# Mutating an antibody Fv against a Methanofollis Fic-like protein

The target was a Methanofollis protein containing a Fic-like C-terminal domain, possibly represented here by that domain alone. Its site comprised several helical segments, neighbouring loops and a short stretch of strand. All structures and outcomes below were computed, and none was confirmed by experiment.

Target sequence: MYLAEPLTIDAARGATEQVTEQVTEQVRRFLLCLTSGPLGRQEAMHCPGLSHRPTFLYDYLQPAIRAGFAGMTRPDAPTSPTQKYRLTAKGRAVIAAEGEK

Starting Fv: VH: DVQLQESGPSLVKPSQTLSLTCSVTGDDITDDYNSWIRKFPGNRLEYMGYVFDKDDKFYNPSLKSRISITRDTSKNQYYLDLNSVTTEDTATYYCANSLGQYWGQGTLVTVSA VL: DIVLTQSPATLSVTPGNSVSLSCRASQSIYRILHWYQQKSHESPRLLIKFASLSESGIPSRFSGSGSGTDFTLSINSVETEDFGMYFCQQVVSVPRTFGGGTKLEIK

Predicted structure:
């Protein structure tokens, strides 16, 4: 039982991989940005050319995290002002499947 | 006030292992990718690799079987081991954080018989 | 490997004038290009990240532009402390690669 996020799209998690695949180019461009290392919010939004909007959160960051391609450096403190986002091994493998190494 | 400092031998014989230490002060290495870069004579820079933990690391394919990067977060240090060196490994070696915001001053390592 | 070609190899300038340094990638690297300065006997210093985002503490006379394959570092009103080497770096593809550098020297 969970009470923290009643408006979460938990029922759509089974469909998240299809939704993530439909926004794969957006997510892929974001993952390429993370190859530089852990990024704070300013760099993470700047690199794909996004402004301070829910678009980054809902169309780029959350899909990447749900798919396991990206993660937080401080997952125990999700609102930390020093929070950064990093590429996971799974995320690196997805980028590498585009014929690079 | 963040400082990185390379230490280790300045002269290594061919076929030996080159071992360097990066000592970091003023910041904690735990949450960053800990990188090694080298600069060859003639101003060519080569990214050697990084370590975050044992499951999240990268080594340049040109070095893959010869290179190991490890860290000790309790000492705030990370390490480069490069096996089976040749004279072509003569370079200035730098440690840096992943985004390249902080670099050590560099240490020249000469590989010579 | 992605090749970064920097031009010119050497750029002579009188202090007070403005210059532009070029970095061209062999394939698209989007905006994922970083610029470094390295003066004699110093370590590299990050100037510009992601093509156009200044690193904290970098003088405003440094700016970056470009996307895809063509990138420019601009220095408005060059100062004597700006002379040295300038390198671009891509991090889109492994291995990460650097350009061959541009030497900025006094005219």
């Amino acid at each position: 039982m969970y009470l923290a996020e009643p408006l979460t799209i938990d029922a759509a998690r089974g469909a998240t991989e299809q939704v993530t695949e439909q926004v794969t180019e957006q997510v892929r461009r974001f993952l390429l940005c993370l190859t530089s290392g852990p990024l704070g919010r300013q760099e993470a939004m700047h690199c794909p050319g996004l402004s301070h909007r829910p678009t980054f959160l809902y169309d780029y960051l959350q899909p990447a995290i749900r798919a396991g391609f990206a993660g937080m450096t401080r997952p125990d403190a999700p609102t930390s002002p020093t929070q950064k986002y990093r590429l996971t091994a799974k995320g690196r493998a997805v980028i590498a499947a585009e014929g690079e190494k | 006030d963040v400082q990185l400092q390379e230490s280790g031998p300045s002269l290594v014989k061919p076929s030996q292992t080159l071992s360097l230490t990066c000592s970091v002060t003023g910041d904690d290495i735990t949450d960053d990718y800990n990188s090694w870069i080298r600069k060859f004579p003639g101003n060519r820079l080569e990214y050697m690799g990084y370590v975050f933990d044992k499951d999240d690391k990268f080594y340049n394919p040109s070095l893959k079987s010869r290179i190991s990067i490890t860290r000790d977060t309790s000492k705030n240090q990370y390490y480069l081991d490069l096996n089976s060196v040749t004279t072509e490994d003569t370079a200035t070696y730098y440690c840096a954080n992943s985004l390249g915001q902080y670099w050590g001053q560099g240490t020249l390592v000469t590989v010579s018989a | 490997d992605i090749v970064l070609t920097q031009s010119p190899a050497t750029l002579s300038v009188t202090p007070g004038n403005s210059v532009s340094l070029s970095c061209r990638a062999s394939q698209s690297i989007y905006r994922i290009l970083h610029w470094y300065q390295q003066k004699s006997h110093e370590s590299p210093r990050l100037l510009i990240k992601f093509a156009s985002l200044s690193e904290s503490g970098i003088p405003s006379r440094f700016s970056g532009s470009g996307s895809g394959t063509d990138f420019t570092l601009s220095i408005n009103s060059v100062e004597t402390e700006d002379f040295g080497m300038y390198f671009c770096q891509q991090v889109v593809s492994v291995p990460r690669t650097f350009g061959g550098g541009t030497k900025l020297e006094i005219k």

Residues are numbered sequentially along each chain, without an antibody numbering scheme. Initially, the light chain lay mainly against target residues from Arg28 to Cys47, while the heavy chain reached from the loop at Gly37 to Arg86 and Arg92. Each candidate was compared with its parent, the best design up to that point.

## Heavy-chain Y50K/S98G and light-chain R31S/S52G

This candidate was predicted to bind more weakly than the starting design. Heavy-chain position 50 traded a hydrogen bond to target Arg92 for one to the Thr35 backbone. The two glycines, lacking hydroxyls, gave up hydrogen bonds to the target's Ser36 backbone and His46, and light-chain Ser31 had no lasting contact. These losses may have added up, but none was isolated.

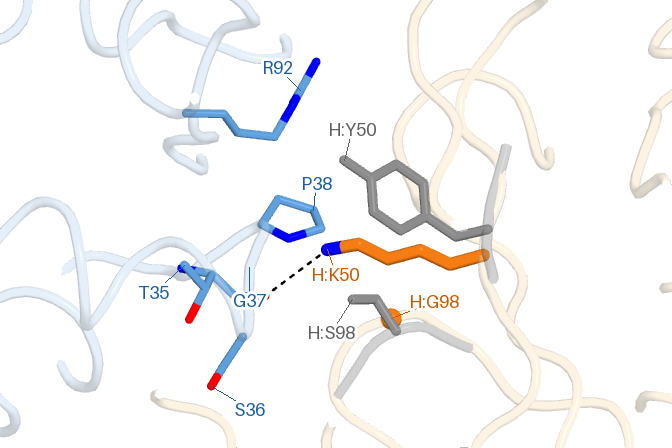
Heavy-chain S98G/Y50K near target Thr35, Ser36 and Arg92, with old side chains gray, new ones orange and target residues blue. The close-ups each come from a single predicted structure, whose polar contacts are dashed; the text counts only contacts that most of the models share.

## Heavy-chain D56R and light-chain F50Y/S93G/P95L

The combination ranked far worse. No reliable binding arrangement emerged, so its contacts could not be read. In the parent, heavy-chain Asp56 formed salt bridges with target Arg86 and Arg92. Placing another arginine there plausibly caused repulsion, although the light-chain mutations could also have contributed.

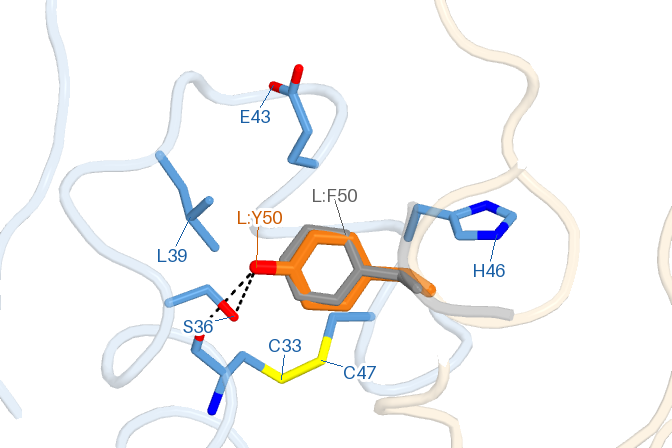
Light-chain F50Y beside target Ser36, Leu39, Glu43, His46 and Cys47.

## Light-chain R96E

Computed binding stayed about level. In CDR-L3, Glu96 still rested against target Ser36 but lacked the arginine's hydrogen bonds to the Thr35 and Ser36 backbone. Tolerance of a charge reversal suggested that neither those bonds nor the positive charge was essential. The parent was retained.

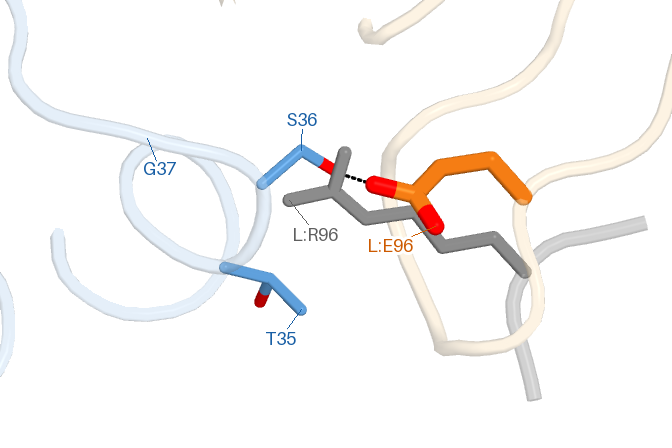
Light-chain R96E beside target Thr35, Ser36 and Gly37.

## Light-chain S93G

This mutation made little difference to the prediction and was not kept. The serine had only grazed Glu100 and Lys101 at the target's C-terminus, and glycine made no persistent contact. By itself, it therefore seemed unlikely to explain the earlier four-mutation result.

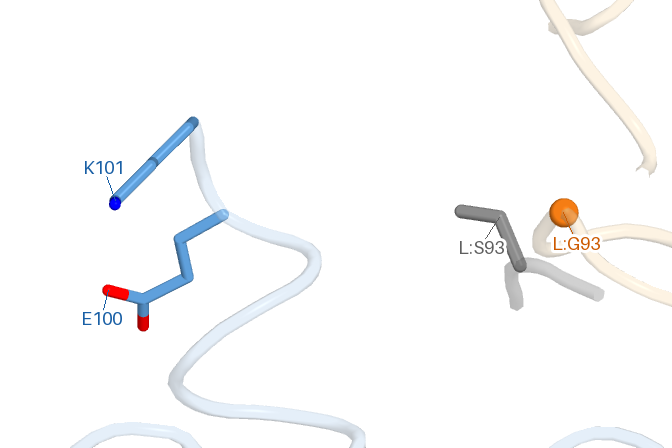
Light-chain S93G near target Glu100 and Lys101.

## Light-chain I32H

The histidine variant ranked roughly alongside the parent, which stayed in place. Like isoleucine, this CDR-L1 histidine sat against target Leu32, Cys33 and Cys47, and it added hydrogen bonds to the backbone of the first two. Other hydrogen bonds were lost, including that from heavy-chain Tyr50 to target Arg92, perhaps offsetting the gains.

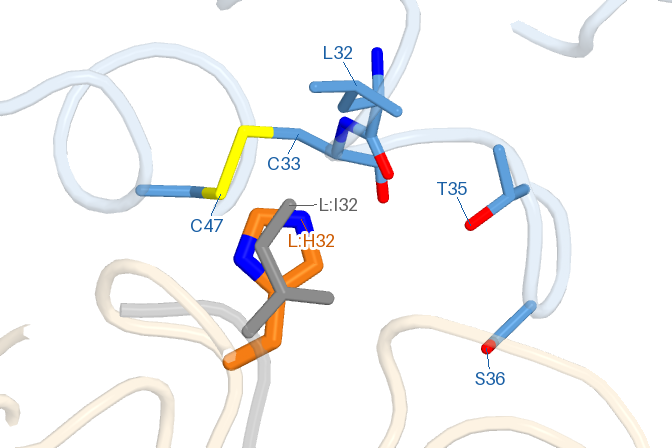
Light-chain I32H against target Leu32, Cys33 and Cys47.

## Heavy-chain D56E and light-chain R31I/K49H/V94E

Together, these mutations were predicted to diminish binding. The longer heavy-chain Glu56 paired with target Arg86 but no longer with Arg92. In the light-chain framework, His49 lost the lysine's salt bridge to target Glu43, while positions 31 and 94 remained peripheral. Losing two charge pairs was a plausible cause, despite a new one between heavy-chain Asp28 and target Arg74.

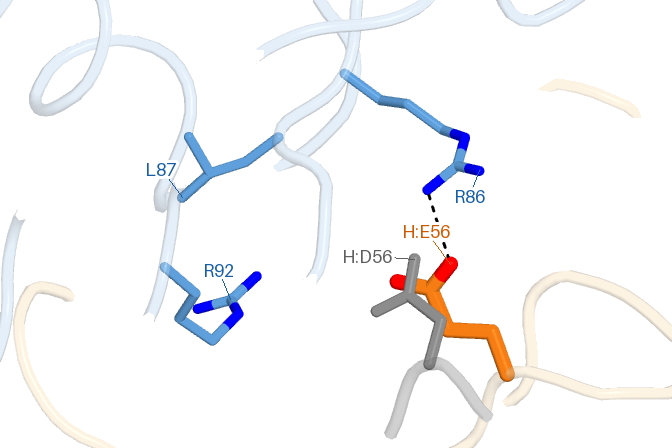
Heavy-chain D56E near target Arg86 and Arg92.

## Light-chain P95S

This candidate came out ahead in the prediction and became the parent. Neither proline nor serine at this CDR-L3 position had a sustained target contact. Elsewhere, light-chain Val91 and Leu53 gained backbone hydrogen bonds to target Ser36 and His46, respectively, while several other hydrogen bonds disappeared. Removing proline's constraint may have let the loop settle differently, but the contacts gave no clear explanation.

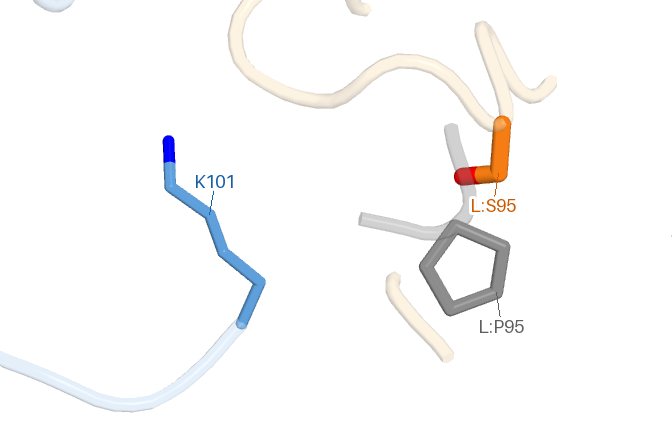
Light-chain P95S with target Lys101.

## Light-chain I32P

Computed binding went down relative to the new parent. Proline only brushed target Leu32, Cys33 and Thr35, where isoleucine had fitted against Leu32, Cys33 and Cys47. The antibody also shifted, and light-chain Phe50 lost its backbone hydrogen bond to target His46. Since histidine had been tolerated, this patch probably needed a side chain with more reach than proline's compact ring.

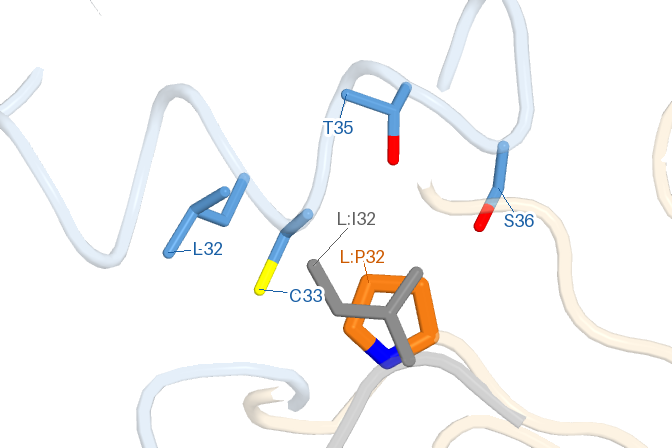
Light-chain I32P near target Leu32, Cys33 and Thr35, with the old binder superimposed on the new pose.

## Heavy-chain D56T

On its own, this CDR-H2 mutation ranked worse. Threonine touched and hydrogen-bonded to target Arg92, but its neutral hydroxyl could not replace the aspartate's salt bridges to Arg86 and Arg92. Consistent with the glutamate and arginine variants, the result suggested a preference for a short acidic side chain able to engage both arginines.

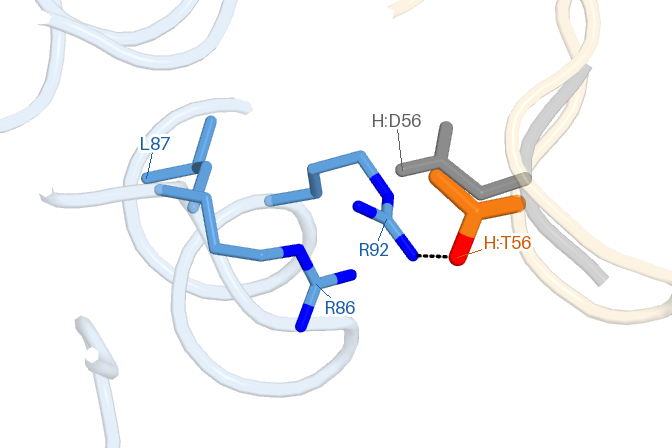
Heavy-chain D56T near target Arg86 and Arg92.

## Heavy-chain Y33Q/K54P and light-chain V92I/R96K

The resulting Fv was predicted to bind more tightly, and all four mutations joined P95S in the parent. Heavy-chain Gln33 lay against only Gly37 of the target's Ser36–Pro38 stretch, which tyrosine had covered, and Pro54 stayed off the interface. Light-chain Ile92 preserved contact with target Leu32, and Lys96 added a hydrogen bond to the Ser36 backbone.

Nearby, heavy-chain Phe52 gained contact with target Pro38, and heavy-chain Asp53 formed a salt bridge with target Arg86. A slimmer residue at 33 or a stiffer CDR-H2 might have allowed this fit, but no single mutation could be credited.

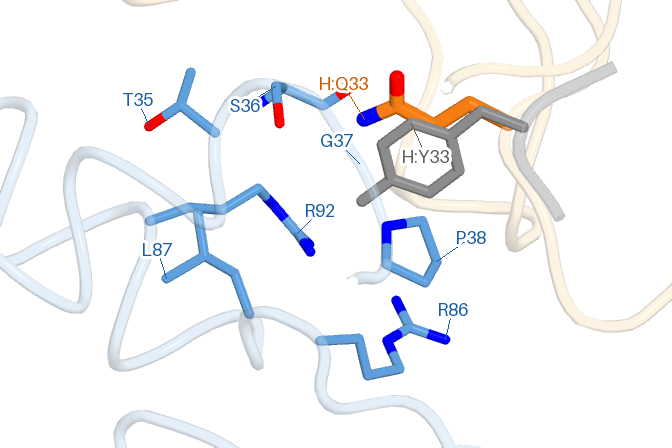
Heavy-chain Y33Q beside target Ser36, Gly37 and Pro38.

## Heavy-chain F52A/S98N and light-chain K49N/L53N

Computed binding fell sharply. Heavy-chain Ala52 lost the aromatic ring's contacts with target Pro38 and Arg86, and heavy-chain Asp53 and Asp56 both let go of that arginine. Light-chain Asn49 no longer paired with target Glu43, while light-chain Asn53 retained only the His46 contact. A new hydrogen bond from heavy-chain Asn98 to the target's Ser36 backbone apparently could not compensate for weakening two regions at once.

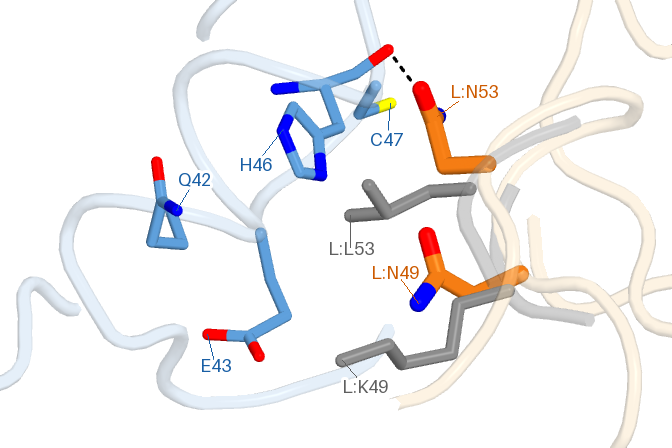
Light-chain L53N/K49N near target Gln42, Glu43 and His46.

## Light-chain Y30N

Predicted binding was essentially unchanged, and the tyrosine was kept. It had hydrogen-bonded to target Arg28 and leaned on Arg29 and Leu32, whereas asparagine merely skimmed Leu32. These CDR-L1 contacts thus appeared to contribute little.

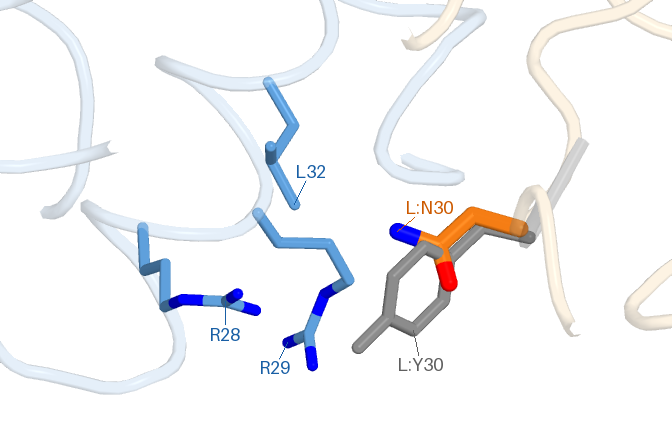
Light-chain Y30N near target Arg28, Arg29 and Leu32.

## Heavy-chain D55V

The valine variant came out behind in the prediction. Asp55 had formed a salt bridge with target Arg92, but valine made no regular contact, and neighbouring heavy-chain Asp56 stopped packing against that arginine. This second CDR-H2 carboxylate probably helped hold the loop against the basic patch.

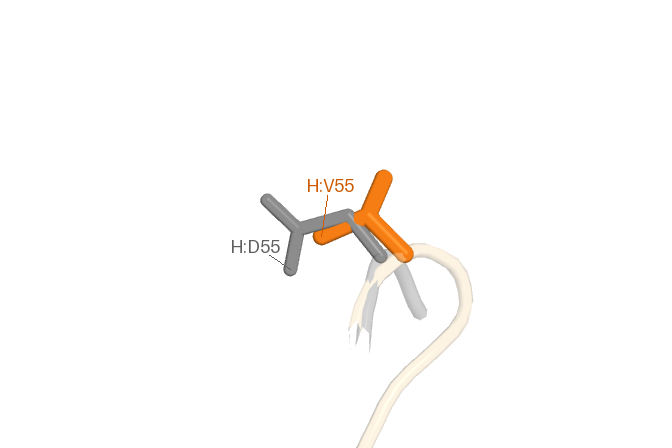
Heavy-chain D55V, with the old binder superimposed on the new pose and no target residue close enough to draw.

## Light-chain L53E

This single mutation was predicted to diminish binding greatly. The CDR-L2 leucine had nestled against target Gln42, Glu43 and His46, whereas glutamate made only glancing contact with His46 and Cys47. Lost nonpolar packing, perhaps compounded by repulsion from Glu43, was the likely cause. Across the interface, the salt bridge between heavy-chain Asp53 and target Arg86 also disappeared.

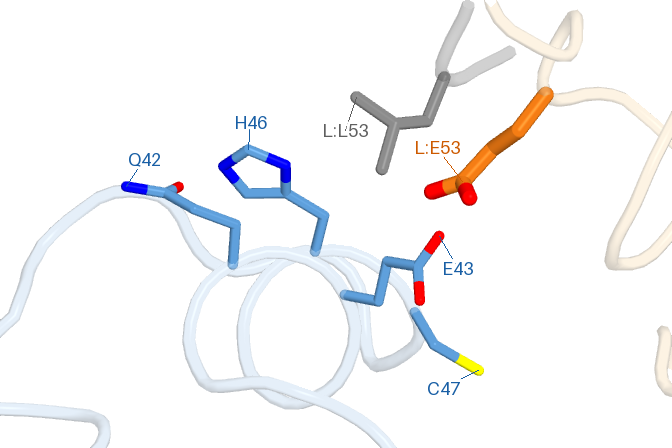
Light-chain L53E near target Gln42, Glu43, His46 and Cys47.

## Heavy-chain D31S and light-chain Y30N/F50Y/V91I

This set ranked worse than the parent. Heavy-chain Ser31 loosened the contact with target Thr73, and light-chain Ile91 lost a main-chain hydrogen bond with target Ser36. Light-chain Tyr50 preserved the phenylalanine's contacts and added a hydrogen bond to that serine. Because Y30N alone had been neutral, the cost more likely involved the other three mutations.

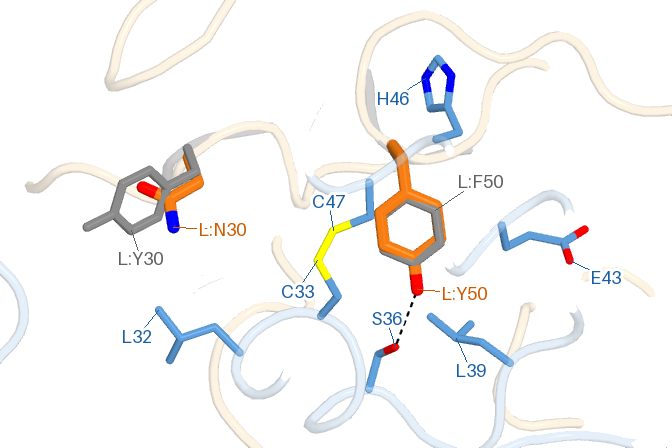
Light-chain F50Y/Y30N near target Leu32, Ser36, Leu39, Glu43 and Cys47.

## Heavy-chain D32H/Q33Y and light-chain A51V/I92V

This candidate was predicted to bind much more weakly. Restored heavy-chain Tyr33 covered target Ser36 to Pro38 and hydrogen-bonded to Arg92, but heavy-chain Phe52 and Asp31 lost their contacts with target Pro38 and Thr73, respectively. Heavy-chain His32 scarcely met the target, light-chain Val51 stayed clear, and light-chain Val92 still touched target Leu32. The tyrosine may have crowded Phe52, although the two reversions could not be separated from the two new mutations.

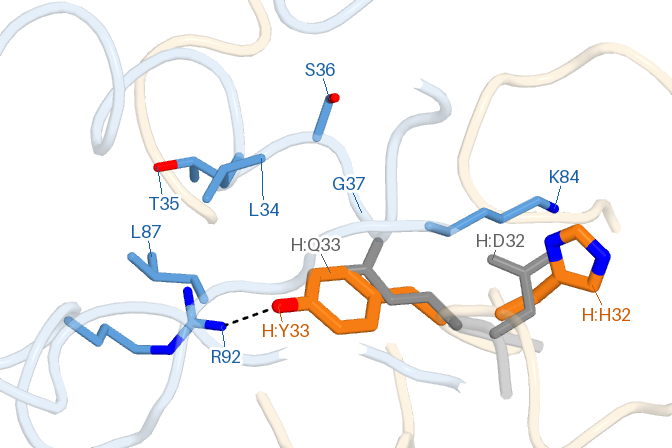
Heavy-chain Q33Y/D32H near target Ser36, Gly37, Lys84 and Arg92.

## The resulting design

The best design carried heavy-chain Y33Q/K54P and light-chain V92I/P95S/R96K. It ranked far better than the starting Fv, and its interface was predicted with confidence.

Final Fv: VH: DVQLQESGPSLVKPSQTLSLTCSVTGDDITDDQNSWIRKFPGNRLEYMGYVFDPDDKFYNPSLKSRISITRDTSKNQYYLDLNSVTTEDTATYYCANSLGQYWGQGTLVTVSA VL: DIVLTQSPATLSVTPGNSVSLSCRASQSIYRILHWYQQKSHESPRLLIKFASLSESGIPSRFSGSGSGTDFTLSINSVETEDFGMYFCQQVISVSKTFGGGTKLEIK

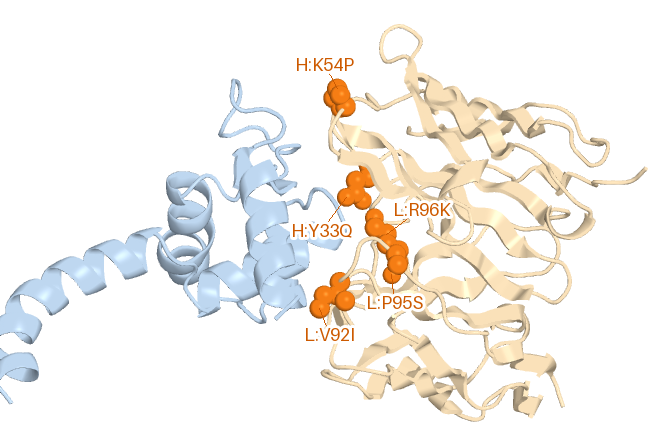
The final complex, with the target pale blue, the binder pale orange and side chains differing from the start shown as orange spheres.

## What the predictions favored

At the target's basic patch, Arg86 and Arg92, the predictions favored acidic partners. Single mutations supported aspartate at heavy-chain 55 and 56, and the best design added a salt bridge from heavy-chain Asp53, with Phe52 lying against target Pro38 and Arg86.

On the helical face, they favored nonpolar leucine at light-chain 53, against target Gln42, Glu43 and His46. Light-chain 32 needed enough reach to cover target Leu32, Cys33 and Cys47, which isoleucine or histidine supplied. Pairing light-chain Lys49 with target Glu43 also appeared useful, though it was changed only in combinations.

Around the target's Ser36 loop, serine was preferred to proline at light-chain 95, while heavy-chain Gln33/Pro54 and light-chain Ile92/Lys96 were supported only as a group. Light-chain 30, 93 and 96 each tolerated a substitution. The clearest changes to avoid were glutamate at light-chain 53, proline at light-chain 32, and loss of the negative charge at heavy-chain 55 or 56.